# Editing a minibinder against unconventional myosin-Id-like

The target is unconventional myosin-Id-like from Percomorphaceae, possibly a single domain of it.

Target sequence: MWRKQVRDCPQTSATFIRVSKELKNRDEYNQVLFSGFCRKVNRFNKSTDRGLLITDKCVYKLEPKKQFKVLKRLPLDDLTGLSVTSGADQMVALHTTSQDDVLLCLQRGELCSNQDRVGELVGALVDHFTRLRNVPFPVKVCPLAVQLHMRGKPKSVSVESKPGQNNADFKKSRDGFILLVPAN

Starting binder, the first template: MRRRRLLVQITFGDKVVRAEPKYPDGDDDAIVFRIYDKDGTLLSTITVDTKDIREIFRALLEEIRRLRR

All structures and effects on binding here come from computational prediction, so they are plausible estimates rather than measurements.

## Arginine 65 to leucine

In the binder's helix, Arg65 forms a salt bridge with target Asp116, lies against Gly87 and Ala88, and hydrogen-bonds to the Gly87 backbone. The leucine variant is predicted to perform far worse than the template. No reliable pose emerges, perhaps because leucine cannot hydrogen-bond to this target loop.

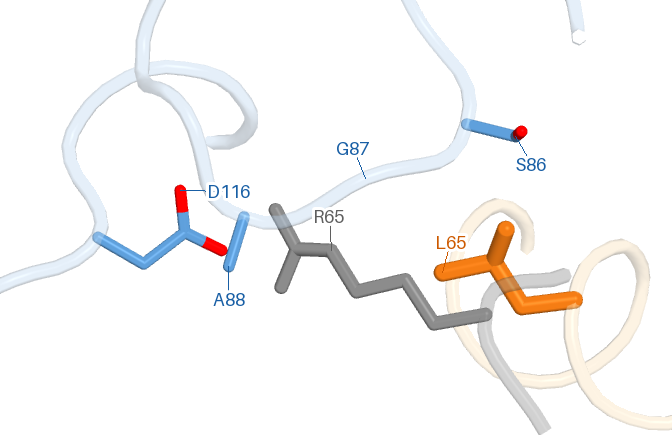
Arginine 65 to leucine, with the old side chain gray, the new one orange, and target Ser86, Gly87, Ala88 and Asp116 blue. Only one of the repeated predictions is pictured each time, with dashes for its possible hydrogen bonds; only those that persist from model to model count as bonds in the text.

## Leucine 7 to phenylalanine, glutamine 9 to glutamate, isoleucine 53 to valine

Binder Leu7 touches target Thr130, Asn134 and Val135, Gln9 pairs its backbone with target Phe137 and Val139, and Ile53 meets target Gly123 and Asp127. The predicted outcome is a far looser binder than the template. Its placement is uncertain, so contacts cannot identify the cause.

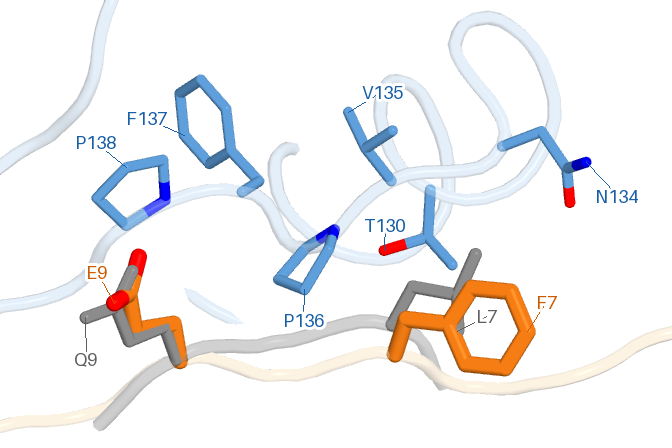
Leucine 7 to phenylalanine and glutamine 9 to glutamate, beside target Thr130 and Asn134 through Pro138.

## Leucine 7 to asparagine, glutamine 9 to alanine, arginine 58 to threonine

Binder Leu7 rests against the target's Asn134 loop, Gln9 pairs with the following target strand, and Arg58 only grazes target Gly119. The binder with these edits is predicted to outbind the template, and it becomes the new template.

Asn7 adds a hydrogen bond to the target's Val135 backbone, Ala9 keeps the strand pairing, and binder Phe12 gains contact with target Pro143. Thr58 stays peripheral. Satisfying an exposed backbone group plausibly helps, but the three edits share the credit.

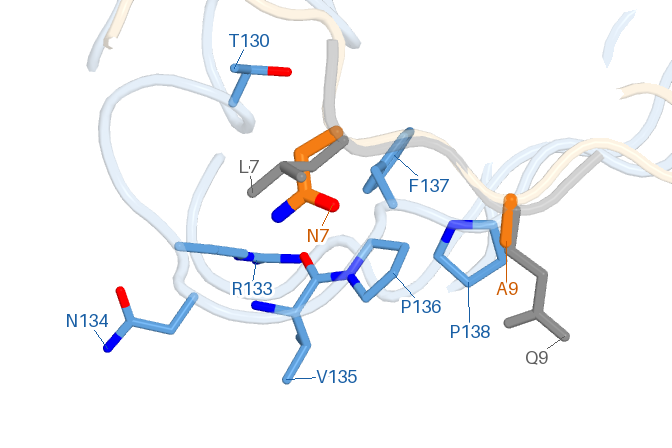
Leucine 7 to asparagine and glutamine 9 to alanine, beside target Thr130 and Arg133 through Pro138.

## Valine 8 to phenylalanine

Val8, on the binder's strand, nestles against target Val126 and Val139. Versus the template, the phenylalanine variant is predicted to bind far worse. The ring keeps only the Val126 contact, suggesting that it fits poorly where compact valine spans the target's helix and strand.

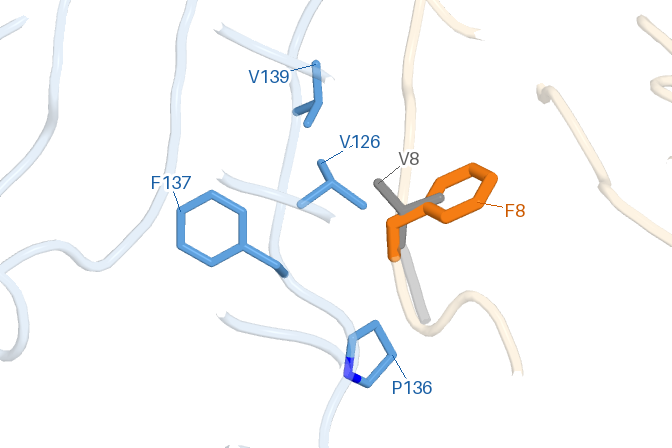
Valine 8 to phenylalanine, near target Val126 and Val139.

## Asparagine 7 to isoleucine

Binder Asn7, just before the strand, hydrogen-bonds to the target's Val135 backbone and uses its own backbone to bond with target Thr130 and Phe137. Relative to the template, isoleucine makes the predicted interaction far weaker.

All these bonds disappear, along with binder Val8's packing and Ala9's pairing with target Phe137. Isoleucine's side chain cannot hydrogen-bond, and its branching close to the backbone may disturb the adjoining strand.

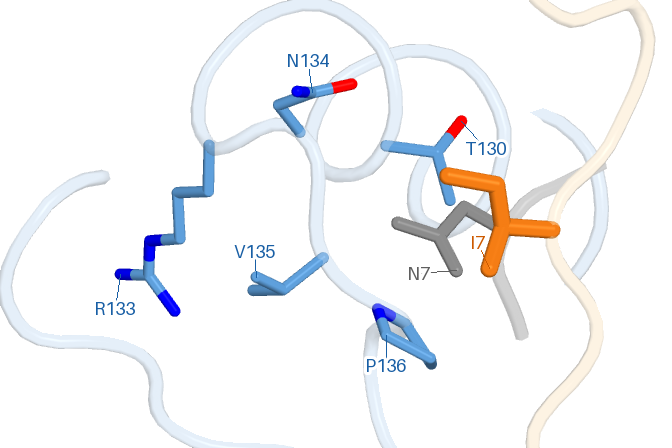
Asparagine 7 to isoleucine, near target Thr130, Val135 and Pro136.

## Phenylalanine 12 to methionine, phenylalanine 57 to leucine, arginine 65 to phenylalanine

Binder Phe12 touches target Ser86, Val141 and Pro143, Phe57 covers target Gly119, Val122, Gly123 and Val126, and Arg65 links target Gly87 and Asp116. These edits leave a far weaker predicted binder, with no dependable pose. Losing two aromatic surfaces and a polar contact could all contribute.

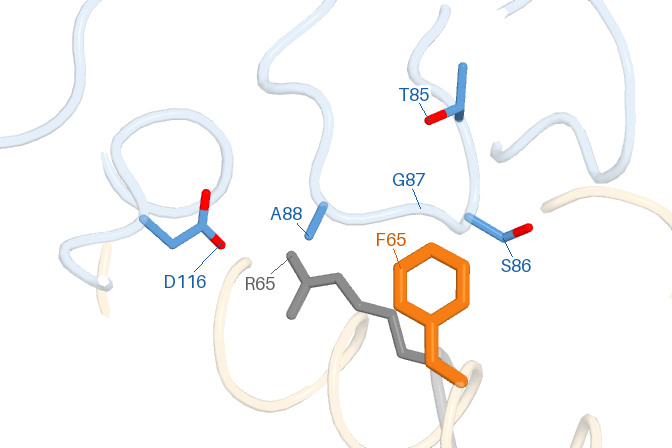
Arginine 65 to phenylalanine, laid onto the earlier design's pose, near target Gly87 and Asp116.

## Leucine 6 to phenylalanine, threonine 11 to glutamate, arginine 68 to glutamine

Binder Leu6 brushes target Val126 and Thr130, Thr11 pairs its backbone with target Val139 and Val141, and Arg68 touches target Ser86. Against the target, this variant is predicted to perform worse than the template.

Glu11 reaches target Lys140 and Gln68 hydrogen-bonds to target Ser86. However, binder Phe12 loses some packing and Gly13 loses its backbone bond to target Val141, which may outweigh those gains.

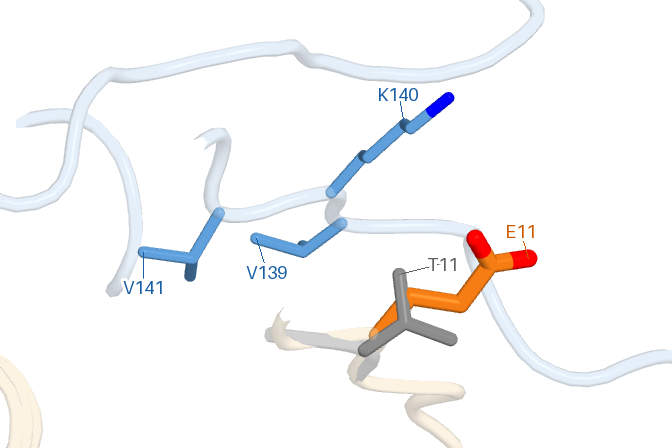
Threonine 11 to glutamate, beside target Val139, Lys140 and Val141.

## Asparagine 7 to glutamine, threonine 11 to leucine, arginine 68 to valine

Binder Asn7 bonds to the target's Val135 loop, Thr11 pairs with the target strand, and Arg68 meets target Ser86. The computed outcome is a binder likely far looser than the template.

The pose shifts, bringing Leu11 against target Pro136 and Val68 against target Val141 and Pro143. Gln7 finds no lasting contact and binder Val8 loses its packing, so disrupted strand alignment is a likely cause.

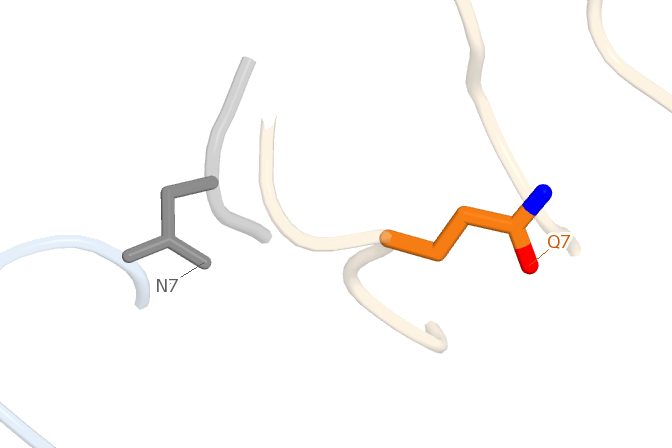
Asparagine 7 to glutamine, with the old binder laid onto the new pose and no target residue close enough to draw.

## Arginine 5 to serine, isoleucine 10 to glutamate, phenylalanine 12 to tryptophan

Binder Arg5 skims target Thr130, Ile10 skims target Val139 and Val141, and Phe12 sits against target Ser86, Val141 and Pro143. The binder with these edits is predicted to underperform the template by a wide margin. It cannot be placed reliably. Glutamate's charge near two valines may be costly, but this variant does not isolate it.

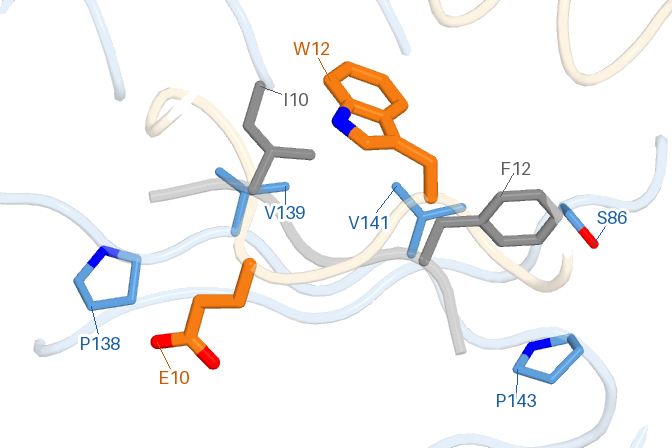
Phenylalanine 12 to tryptophan and isoleucine 10 to glutamate, near target Val139, Val141 and Pro143.

## Leucine 61 to lysine

Leu61, in the binder's helix, contacts target Val118. Versus the template, the lysine variant is predicted to bind far worse. No trustworthy pose results. Trading a hydrophobic contact for a charge may go uncompensated in this particular template.

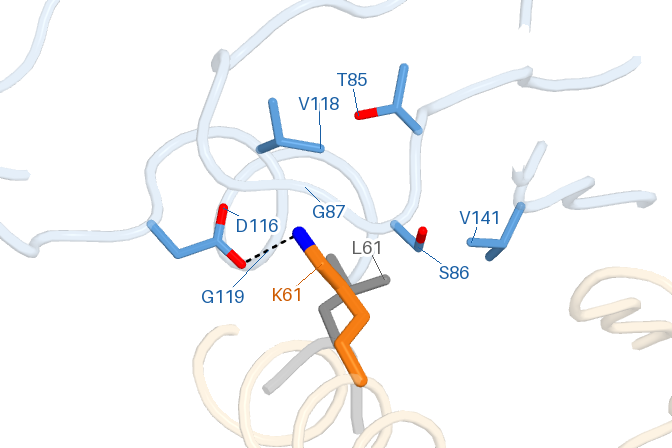
Leucine 61 to lysine, near target Ser86, Asp116 and Val118.

## Phenylalanine 12 to tryptophan

Phe12 ends the binder's strand against target Ser86, Val141 and Pro143. Relative to the template, tryptophan alone makes the predicted interaction stronger, and this variant becomes the template.

Trp12 touches target Val141 and Pro143 without gaining new partners, though its broader ring may cover them better. The earlier loss in a variant containing Trp12 therefore probably arises from the accompanying edits.

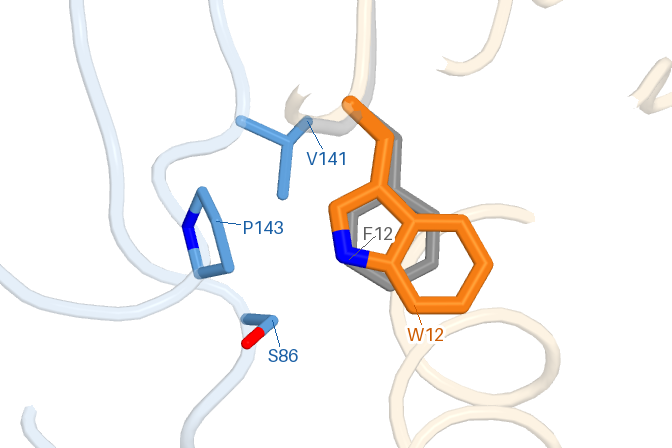
Phenylalanine 12 to tryptophan, beside target Ser86, Val141 and Pro143.

## Arginine 5 to glutamate, asparagine 7 to phenylalanine, leucine 61 to tyrosine

Binder Arg5 grazes target Thr130, Asn7 now hydrogen-bonds to the backbones of target Arg133 and Val135, and Leu61 touches target Val118. These edits leave a weaker predicted binder.

Glu5 remains marginal, while Tyr61 reaches target Val84, Gly119 and Val122. Phe7 keeps the main-chain bonds but lacks asparagine's side-chain bonds, and binder Gly13 unpairs from target Val141. The added packing apparently cannot repay the lost hydrogen bonds.

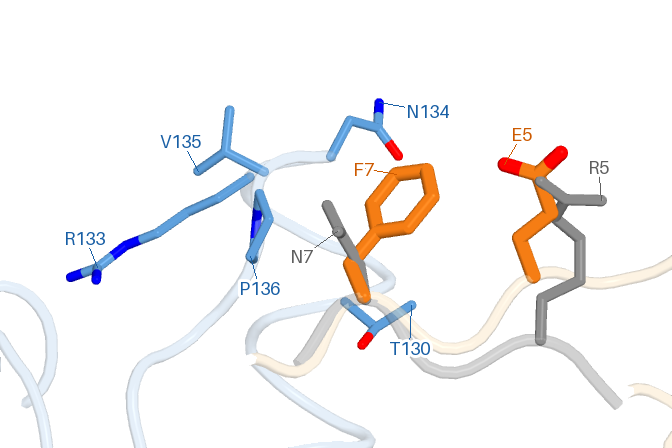
Asparagine 7 to phenylalanine and arginine 5 to glutamate, near target Thr130, Arg133 and Val135.

## Leucine 6 to valine, arginine 54 to phenylalanine, arginine 65 to proline

Binder Leu6 touches target Val126, Arg54 lies against target Glu120 near the like-charged target Arg7, and Arg65 engages target Gly87 and Asp116. Against the target, this variant is predicted to perform far worse than the template. No clear pose emerges. Proline is a plausible culprit, since it removes the polar side chain and tends to break helices.

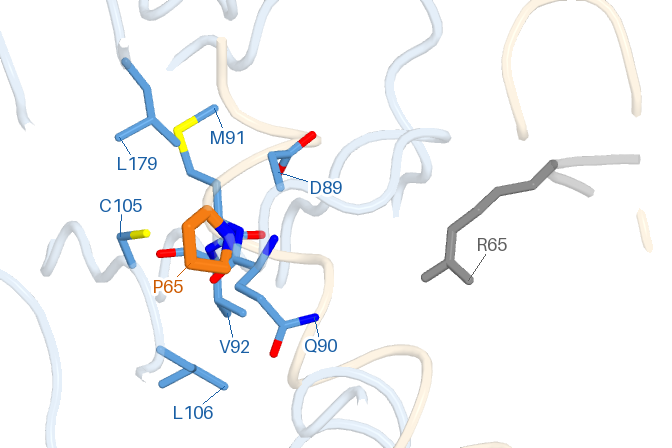
Arginine 65 to proline, laid onto the earlier design's pose, with target Asp89 through Val92, Cys105, Leu106 and Leu179.

## Arginine 54 to lysine, phenylalanine 57 to threonine, arginine 68 to tyrosine

Binder Arg54 meets target Glu120, Phe57 lies across the target helix, and Arg68 hydrogen-bonds to target Ser86. The predicted outcome is a far looser binder than the template, without a reliable placement. Target Gly119 and Gly123 leave room for a large ring, which threonine probably cannot fill, although the other edits may also matter.

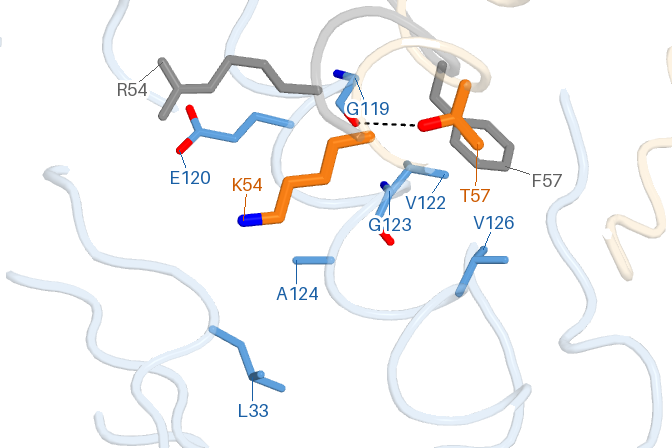
Phenylalanine 57 to threonine and arginine 54 to lysine, near target Gly119, Glu120, Gly123 and Val126.

## Arginine 65 to asparagine

Binder Arg65 bonds to the target's Gly87 backbone and pairs with the charge of target Asp116. The binder with asparagine is predicted to roughly match the template, which is retained.

Asn65 hydrogen-bonds to the target's Ser86 backbone, while binder Arg68 moves its bonds to the backbones of target Thr85 and Cys142. Set beside the leucine result, this suggests that hydrogen bonding to the loop matters more than the salt bridge.

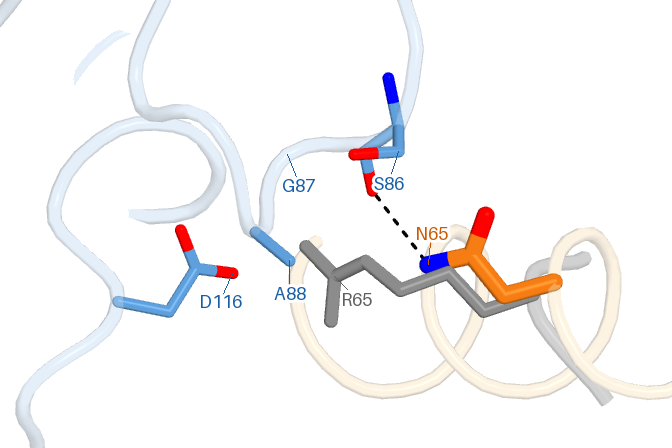
Arginine 65 to asparagine, beside target Ser86, Gly87, Ala88 and Asp116.

## Asparagine 7 to isoleucine, valine 8 to isoleucine, alanine 9 to isoleucine

Binder Asn7 bonds to the target's Val135 loop, Val8 touches target Val126 and Val139, and Ala9 pairs with target Phe137 and Val139. Versus the template, this variant is predicted to bind far worse. All three isoleucines make only glancing contact, echoing the disruption seen with Ile7 alone.

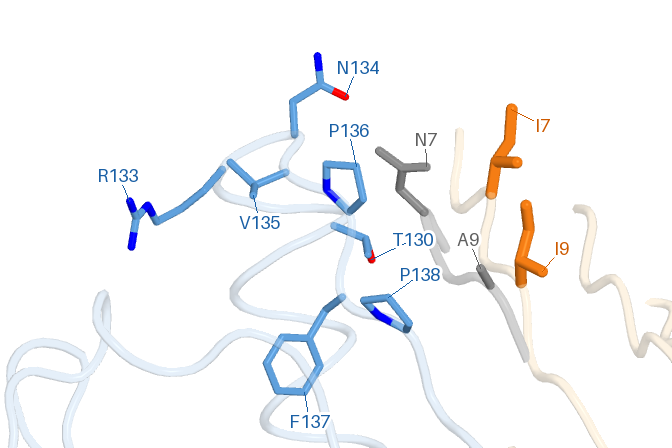
Asparagine 7 to isoleucine and alanine 9 to isoleucine, near target Thr130 and Arg133 through Pro138.

## Leucine 61 to lysine, alongside Trp12

Binder Leu61 still contacts target Val118, but the template now carries Trp12. Relative to it, lysine makes the predicted interaction neither clearly stronger nor weaker, and the template stays.

Lys61 forms a salt bridge with target Asp116, which also accepts a hydrogen bond from binder Thr58, possibly offsetting the lost hydrophobic contact. Trp12 may steady the complex enough to accommodate a previously costly edit.

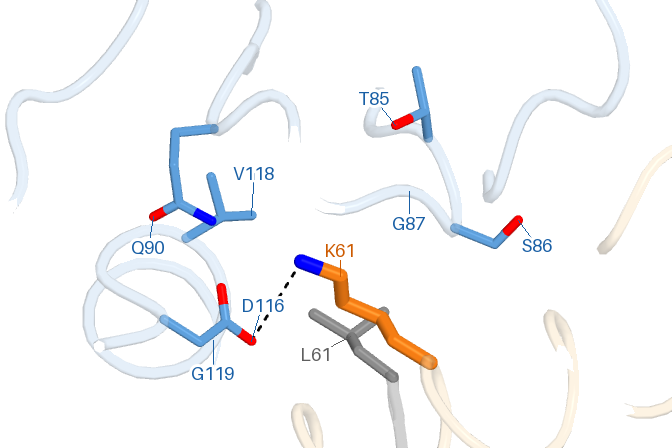
Leucine 61 to lysine, beside target Ser86, Asp116 and Val118.

## The final design and what the target favors

The best design carries leucine 7 to asparagine, glutamine 9 to alanine, arginine 58 to threonine and phenylalanine 12 to tryptophan. It is predicted to bind far better than the start, with a confidently modelled interface.

Final sequence: MRRRRLNVAITWGDKVVRAEPKYPDGDDDAIVFRIYDKDGTLLSTITVDTKDIREIFTALLEEIRRLRR

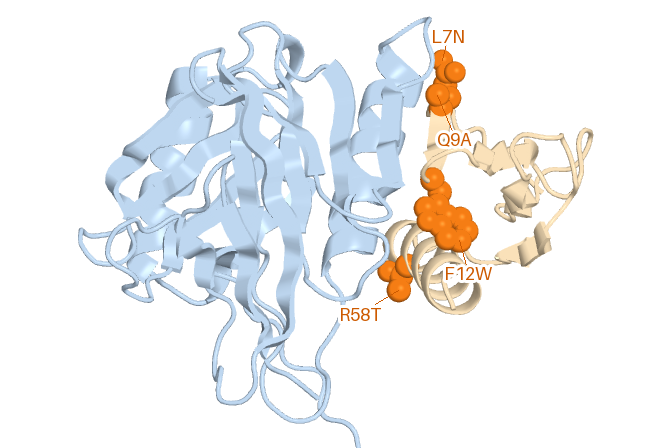
The whole final complex, with the target pale blue, the binder pale orange and side chains that differ from the start as orange spheres.

The predictions favor a binder whose backbone at positions 7, 9, 11 and 13 pairs with target Phe137, Val139 and Val141. Along that stretch, they favor asparagine at 7 for bonding to the target loop, compact valine at 8 and broad tryptophan at 12. Alanine suffices at 9.

On the binder's helix, the favored design keeps Ile53 and aromatic Phe57 against the target helix, though neither is tested alone. Position 61 takes leucine, with lysine tolerated alongside Trp12, and position 65 appears to need a hydrogen-bonding side chain such as arginine or asparagine.

The predictions disfavor isoleucine at 7, phenylalanine at 8, leucine at 65, and combinations that gain side-chain contacts at the expense of strand pairing.